User: The target is a PD(D/E)XK endonuclease domain-containing protein from the Parcubacteria group.

Target sequence: MKKPNRNNIGNAGEYYVAHILSSRNYITTITLGRAEKYDILAVAPNKKTIKIQVKTLFDKGWAFRMTKKDEKGGGKNFFYVFVRLNKLEKEPEYWVFPSLLVNKIIREIHKKYSGSRNKSGKKPKKTDIRAFVVRDHRLYPKKWGYVCSKKYYKNYSIF

Starting minibinder: MYGVDLSKDEERELERVVDENYDEAKEDGQVEVEINLDSGRVLVVLIAVDEDGDVQPFITDVED

This is the structural model for those sequences.
């Protein structure tokens, strides 16, 4: 299968999340165009309104490209859903995170990055790029409050 | 690279792998690779394009 372009990959992730929500009796909408903070607006069966930002990987990897904008802007009814499509060769996987937790993790990881030095004492290059990793690993200490493979994996009850 | 203490040889290998994956990162916006270092460590690296169009590596995991 040819790899889709980046826009189609993003759309596929959004459609997958909307599929999950609709199957759970959410009233689900996908924002058109320029919705800067979220891709999906949905109303739960209990009438709560939620906002969702979707991040999507098509084939391989565990790290999702994020930006400085993802360091803030979270809220109680705002969530990130990270989707691995697995080349559509097996069932896609997804993780649901409260947005405030994502904001905190990204800020803490970047603080470590920006405060680091190489052996020559040189600071890292300033960048607006961030990363969010959906599996547990040693570089992101477990005391920062996540075990991605268990608590947040496929867990739409977090909404 | 930053936040992980690499030897000069390890930094050179990271730079070589970044160069090897430059075109894929530019086309896709990101690519994730594993680098097996001579020390026996494995680096997991996100190679991503920044807002200026520059390709940057970010070490996201280290396995011994």
């Amino acid at each position: 299968m040819k790899k889709p372009n980046r826009n189609n990959i993003g759309n596929a992730g959004e459609y997958y999340v909307a599929h999950i929500l609709s199957s759970r009796n959410y009233i689900t909408t996908i924002t058109l165009g320029r919705a800067e903070k979220y891709d999906i607006l949905a109303v739960a069966p209990n009438k709560k309104t939620i906002k969702i930002q979707v991040k999507t990987l098509f084939d391989k990897g565990w790290a999702f490209r994020m930006t400085k904008k993802d360091e803030k802007g979270g809220g109680k009814n705002f969530f990130y859903v990270f989707v691995r499509l697995n080349k559509l060769e097996k069932e896609p996987e997804y993780w649901v995170f409260p947005s405030l937790l994502v904001n905190k993790i990204i800020r803490e990881i970047h603080k470590k990055y920006s405060g680091s030095r190489n052996k020559s004492g040189k600071k890292p290059k300033k960048t607006d790029i961030r990363a969010f990793v959906v599996r547990d690993h040693r570089l992101y200490p477990k005391k920062w409050g996540y075990v991605c493979s268990k608590k947040y994996y496929k867990n739409y009850s977090i909404f | 690279m930053y936040g992980v203490d690499l030897s000069k040889d390890e930094e050179r290998e990271l730079e070589r792998v970044v160069d090897e994956n430059y075109d894929e990162a530019k086309e896709d916006g990101q690519v994730e690779v594993e680098i097996n270092l001579d020390s026996g460590r494995v680096l997991v690296v996100l190679i991503a394009v920044d807002e200026d169009g520059d390709v940057q590596p970010f070490i996201t995991d280290v396995e011994d």

All structures and binding effects here are computed predictions, not experimental measurements.

Binder Glu27, in helix 1, only grazes target Arg6. In which direction does Glu27→Gln push binding?

Reply: Nowhere; predicted binding stays about level. Gln27 grazes target Arg6 just as lightly, so the charge probably contributes little here. The starting sequence remains the best design so far.

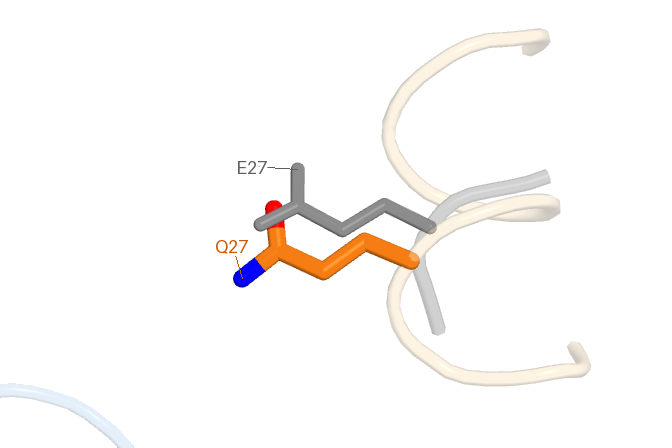
Glu27→Gln, with the old side chain gray and the new one orange; target residues, blue in close-ups, are too distant to appear. Each close-up shows one of several predicted models, with close polar atoms joined by dashes; the discussion ignores those that don't recur across predictions.

User: The next candidate is Leu46→Val + Asp61→Asn + Glu63→Trp. On strand 2, Leu46 rests against target Ala63. On strand 3, Asp61 brushes target Arg135, His137 and Arg138, and Glu63 brushes Arg135. Does this raise, lower or preserve binding?

Reply: It lowers predicted binding sharply and is dropped. No reliable pose emerges. Valine may be too short to reach target Ala63, but the three changes cannot be judged separately.

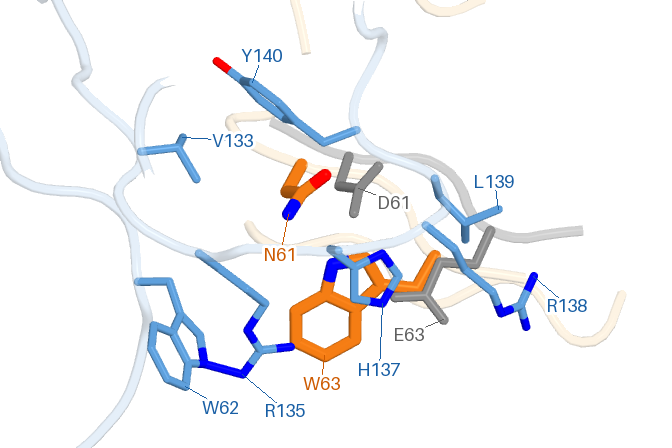
Asp61→Asn + Glu63→Trp beside target Arg135, His137 and Arg138.

User: Binder loop residue Glu51 sits near a like charge, target Asp128. Is Glu51→Arg worth pursuing?

Reply: Not for binding, which is predicted to be about unchanged, so Glu51 stays. Arg51 finds no lasting partner, although binder Val4 now meets target Leu139 and binder Asp64 forms a salt bridge with target Arg138. Removing the repulsion is apparently not enough.

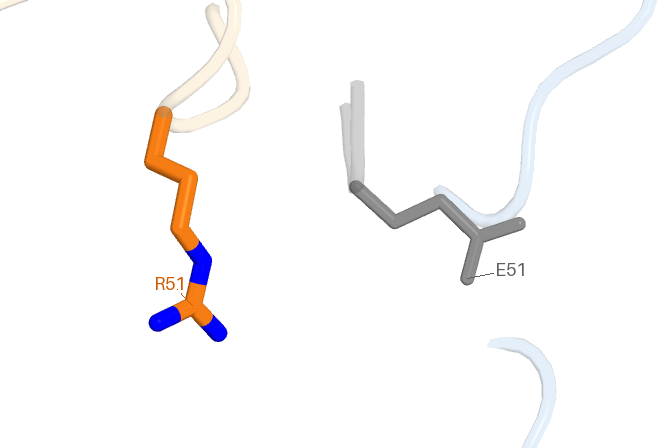
Glu51→Arg, with the old binder overlaid on the new pose and no target residue near enough to draw.

User: Loop residue Tyr2 lies against target Tyr113, Lys123 and Pro124, hydrogen-bonding to the Lys123 backbone. On the binder's strands, Ala48 contacts target Arg65 and Ile129, while Thr60 skims several target residues, including Val133. Tell me if Tyr2→Gln + Ala48→Leu + Thr60→Tyr compromises binding.

Reply: Yes, modelled binding is compromised, and the candidate is set aside. Without a dependable pose, the cause is uncertain: either lost ring contacts or crowding by the larger strand residues could contribute.

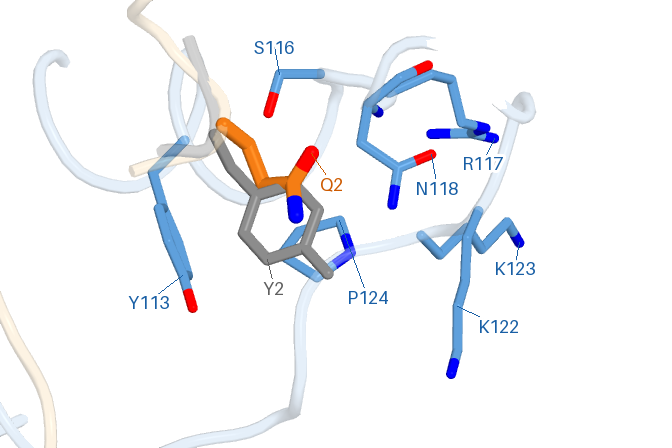
Tyr2→Gln beside target Tyr113, Lys123 and Pro124.

User: On strand 1, Gln30 hydrogen-bonds to the backbone of target Ala63 and Arg65 and leans on Arg65. Binder Leu6 and Glu63 graze target Lys119 and Arg135, respectively. With Leu6→Phe + Gln30→Arg + Glu63→Lys, does the binder become less sticky?

Reply: Yes, far less sticky in the prediction, with no trustworthy pose, so none of these is kept. Placing positive charges near target arginines and disturbing Gln30's hydrogen bonds are plausible causes, though neither is isolated.

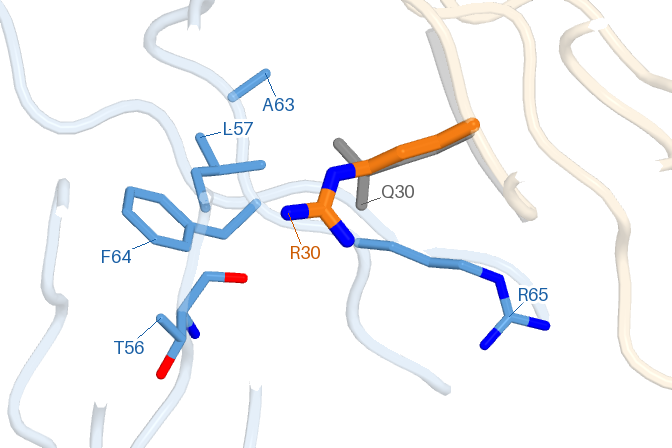
Gln30→Arg, overlaid on the earlier pose, near target Ala63, Phe64 and Arg65.

User: Binder Asp28 forms a salt bridge with target Lys3, Gly29 brushes target Arg6 and Arg65, and Tyr2 contacts target Tyr113, Lys123 and Pro124. Does Tyr2→Thr + Asp28→Trp + Gly29→Glu strengthen or weaken the complex?

Reply: It is predicted to do neither, so the starting design stays. Thr2 only grazes target Tyr113, but Trp28 covers target Lys3, Pro4 and Asn5, and Glu29 forms a salt bridge with target Arg6. Gains and losses may cancel.

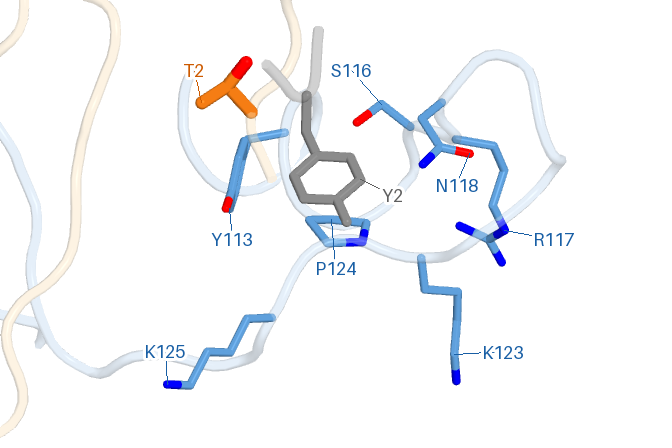
Tyr2→Thr near target Tyr113, Lys123 and Pro124.

User: Phe58, on strand 3, nestles against target Tyr113, Thr127 and Ile129. In which direction does Phe58→Tyr push binding?

Reply: Upward, by prediction, making this the best design so far. Tyr58 keeps those contacts, reaches target Arg130 and Ala131, and hydrogen-bonds to target His110. Binder Leu46 also gains contact with target Arg65 and Ala131. Tyrosine likely suits this site because its ring preserves the packing while its hydroxyl finds a polar partner.

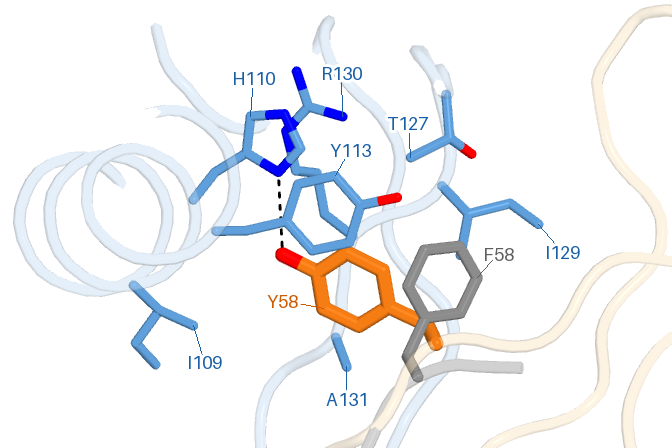
Phe58→Tyr among target His110, Tyr113, Thr127 and Ile129.

User: Near that tyrosine, binder Gln56 hydrogen-bonds to target Lys125 and touches target Ile129. Asp19, in helix 1, has no stable contact. Does Asp19→Glu + Gln56→Trp + Tyr58→His raise, lower or preserve binding?

Reply: It lowers computed binding and is not kept. Glu19 stays unengaged, Trp56 meets target Tyr113, Thr127 and Ile129, and His58 retains only Tyr113. The pose shifts, and binder Gln30 and Leu46 lose packing against target Arg65. Losing Tyr58's contacts may matter, but tryptophan's bulk could too.

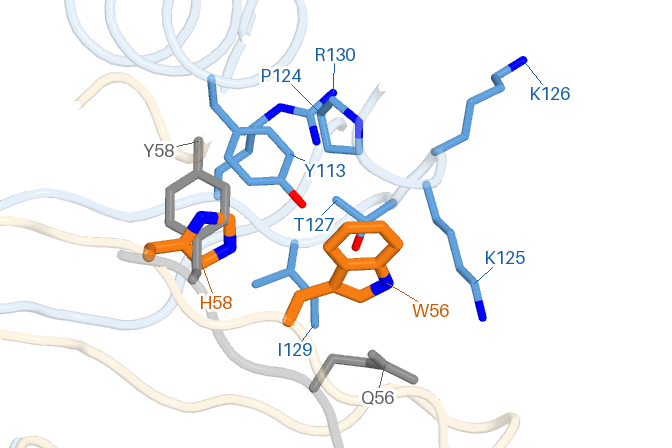
Tyr58→His + Gln56→Trp beside target Tyr113, Thr127 and Ile129.

User: In the best design so far, Lys8 in helix 1 has no lasting partner, Glu51 remains near target Asp128, and Glu63 rests on target Arg138. Is Lys8→Glu + Glu51→Lys + Glu63→Gln worth pursuing?

Reply: Yes, it is predicted to bind better, and all three changes carry forward. Lys51 touches target Asp128 and hydrogen-bonds to it through its own backbone, while Glu8 and Gln63 make no stable contact. Binder Glu11 gains a hydrogen bond to target Asn118, and Gln56 loses its packing on target Ile129. Reversing the charge at 51 may help, but arginine alone did not, so that is unlikely to be the whole explanation.

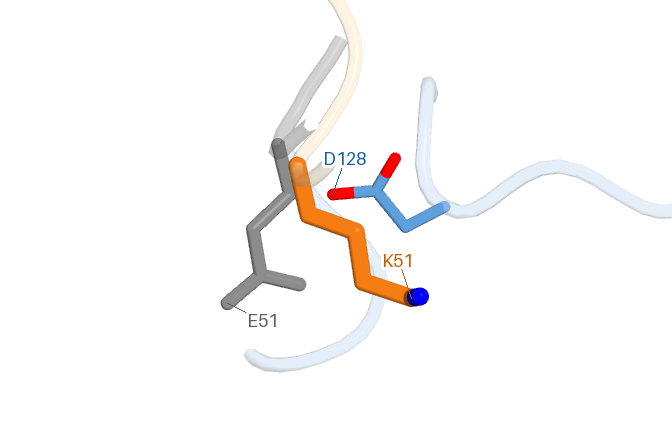
Glu51→Lys beside target Asp128.

User: On strand 2, Val42 makes no lasting contact and Asp50 leans on target Ile129. Binder Gln56 now only skims target Lys125 and Ile129. Tell me if Val42→Ser + Asp50→Glu + Gln56→Phe compromises binding.

Reply: It doesn't; it strengthens predicted binding and becomes the best design so far. Phe56 lies against target Tyr113, Lys125, Thr127 and Ile129. Glu50 keeps Ile129 and hydrogen-bonds to target Thr127, while Ser42 stays unengaged. Binder Met1 and Glu8 gain target Lys122 and Ser120, respectively, though Lys51 loosens from target Asp128. Broader ring packing and glutamate's longer reach could both contribute.

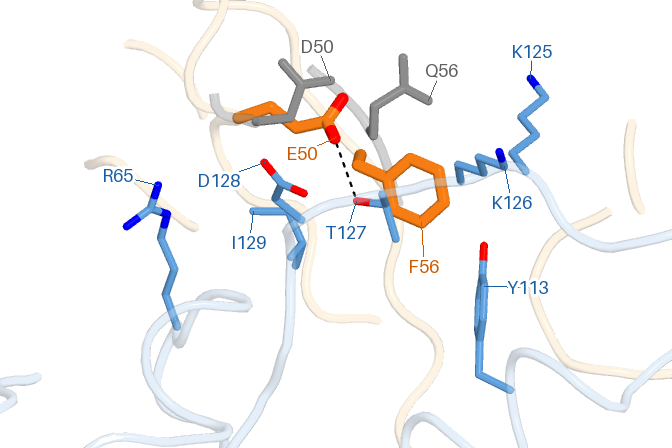
Gln56→Phe + Asp50→Glu near target Tyr113, Lys125, Thr127 and Ile129.

User: Binder Leu46 sits against target Ala63, Arg65 and Ala131. Does Leu46→Phe strengthen or weaken the complex?

Reply: It weakens the modelled complex greatly, so leucine stays. Phe46 touches the same residues, but binder Met1 loses its hold on target Lys122 and Lys125, even as polar contacts form elsewhere. The local contacts don't explain the drop; perhaps the larger ring alters how the binder sits.

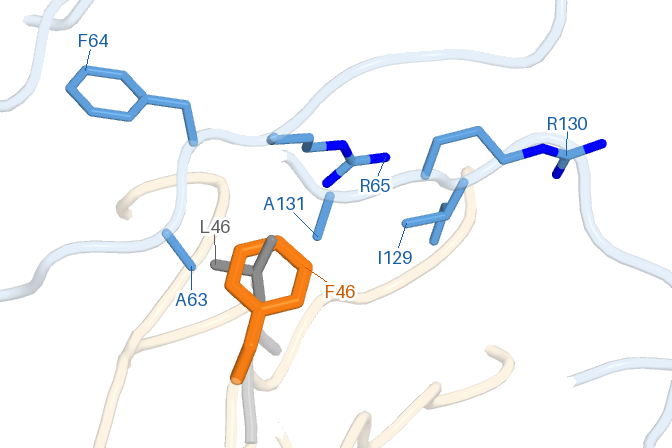
Leu46→Phe against target Ala63, Arg65 and Ala131.

User: Binder Tyr2 now touches and hydrogen-bonds to target Lys125. Glu8 has a hydrogen bond to target Ser120 and a salt bridge to target Lys122, and Asp61 rests on target His137. With Tyr2→Glu + Glu8→Leu + Asp61→Glu, does the binder become less sticky?

Reply: Yes, it is expected to be much less sticky and is discarded. Glu2 merely brushes target Lys112 and Trp144, Leu8 has no partner, and Glu61 keeps target His137. Binder Met1 also loses its contacts. The binder's N-terminal region probably releases the target's lysine-rich loop, as leucine cannot replace glutamate's polar bonds and the tyrosine ring is gone.

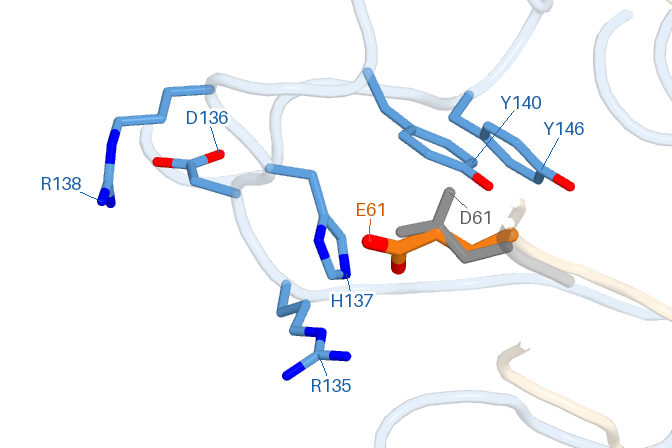
Asp61→Glu near target Arg135, His137 and Arg138.

User: With binder Tyr2 holding target Lys125, in which direction does Tyr2→Val alone push binding?

Reply: Steeply downward in the prediction, so tyrosine stays. Val2 only grazes target Tyr113, and binder Met1 loses target Lys122 and Lys125. New hydrogen bonds to target His137 and Arg138 apparently cannot compensate. Threonine was tolerated here earlier, but alongside other changes and before Tyr2 engaged Lys125, suggesting that this position's importance depends on context.

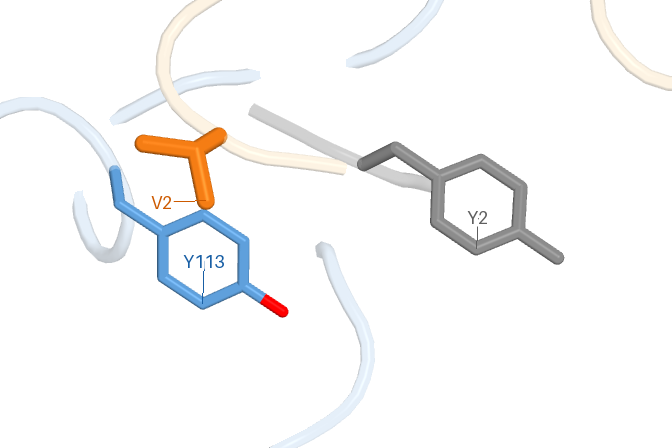
Tyr2→Val near target Tyr113, with the old binder overlaid on the new pose.

User: Binder Met1 lies along target Lys122 and Lys125 and pairs backbones with Lys125. Does Met1→Tyr raise, lower or preserve binding?

Reply: It lowers predicted binding greatly, and methionine is retained. Tyr1 keeps the backbone bond but turns to target Arg117, Asn118 and Pro124, hydrogen-bonding to Ser116 and the Arg117 backbone. Binder Tyr2 loses its hydrogen bond to target Lys125, and binder Asp5 and Leu6 lose their bonds to target Lys119. The ring seems to gain contacts at its neighbours' expense.

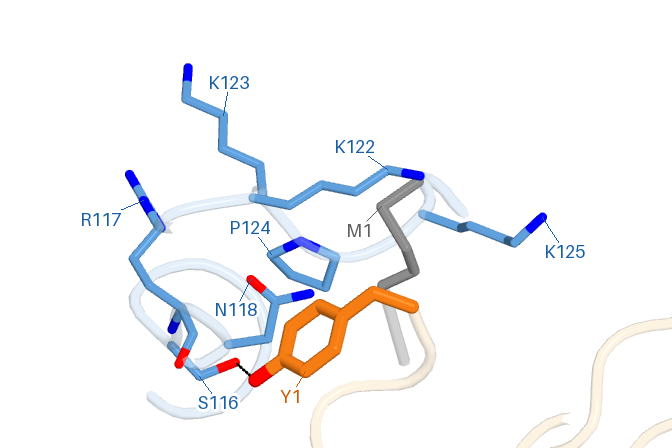
Met1→Tyr among target Ser116, Arg117, Lys122 and Lys125.

User: Binder loop residue Leu6 shares a backbone hydrogen bond with target Lys119. Is Leu6→Tyr worth pursuing?

Reply: No, it is predicted to bind far worse, so leucine remains. Tyr6 has no lasting contact, binder Glu8 loses target Ser120, and Met1 loses target Lys122. Although Leu6 binds through its backbone, its side chain may help shape the loop.

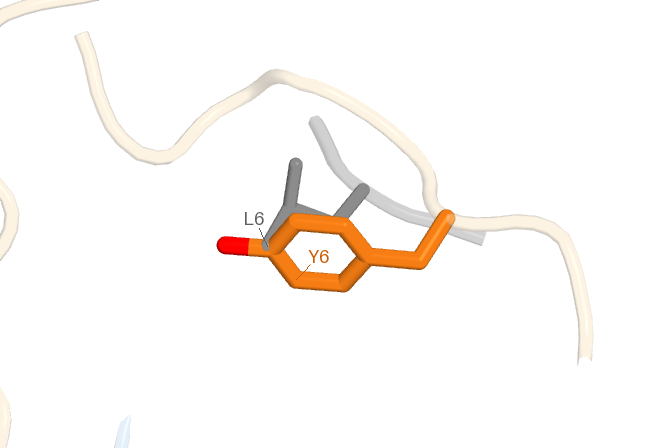
Leu6→Tyr, with no target residue close enough to show.

User: Binder Leu6 and Thr60 pair backbones with target Lys119 and Arg138, respectively. Thr60 also touches target Val133, and Lys51 grazes target Asp128. Tell me if Leu6→Trp + Lys51→Trp + Thr60→Tyr compromises binding.

Reply: Yes, computed binding is severely compromised, and the candidate is dropped. No reliable pose is available to show why. Bulky rings at 6 and 60 might disrupt backbone pairing, but no single change can be blamed.

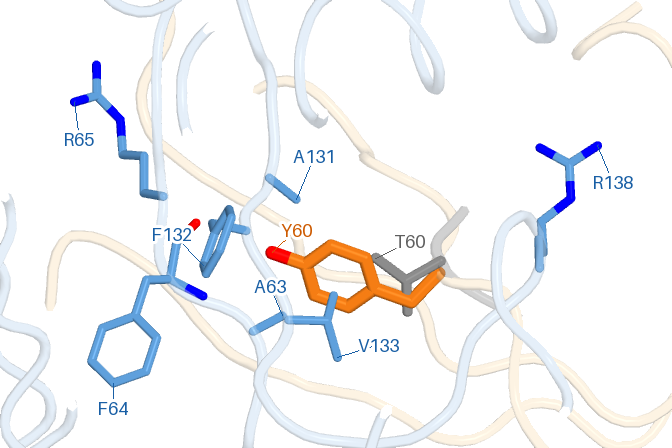
Thr60→Tyr, overlaid on the earlier pose, near target Ala63, Val133 and Arg138.

User: Which design is best overall, and what does this target want from a binder?

Reply: The best carries Lys8→Glu + Val42→Ser + Asp50→Glu + Glu51→Lys + Gln56→Phe + Phe58→Tyr + Glu63→Gln. It is predicted to bind far better than the start, with a confidently modelled interface.

Final sequence: MYGVDLSEDEERELERVVDENYDEAKEDGQVEVEINLDSGRSLVVLIAVEKDGDVFPYITDVQD

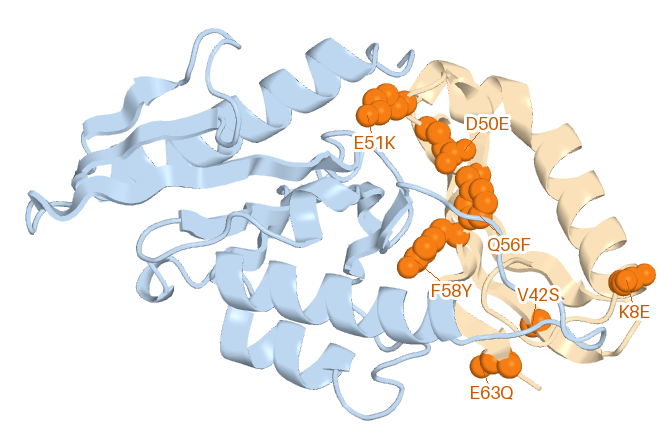
The final complex, with the target pale blue, the binder pale orange and side chains that differ from the start as orange spheres.

The predictions favor aromatic rings at binder positions 56 and 58 over target Tyr113, Thr127 and Ile129. Tyr58, which also reaches target His110, is the only gain traced to a single change. Nearby, they favor leucine at 46, with small Ala48 and hydrogen-bonding Gln30, Glu32, Glu50 and Thr60 supporting the interface.

Along the target's lysine-rich loop, they favor keeping binder Met1, Tyr2 and Leu6, with acidic Asp5 and Glu8 facing target Lys119 and Lys122.

They disfavor phenylalanine at 46, tyrosine at 1 or 6, and valine at 2 once that loop is engaged. Arginine at 30, valine at 46, leucine at 48, histidine at 58 and tyrosine at 60 also warrant caution, though each appears only alongside other changes.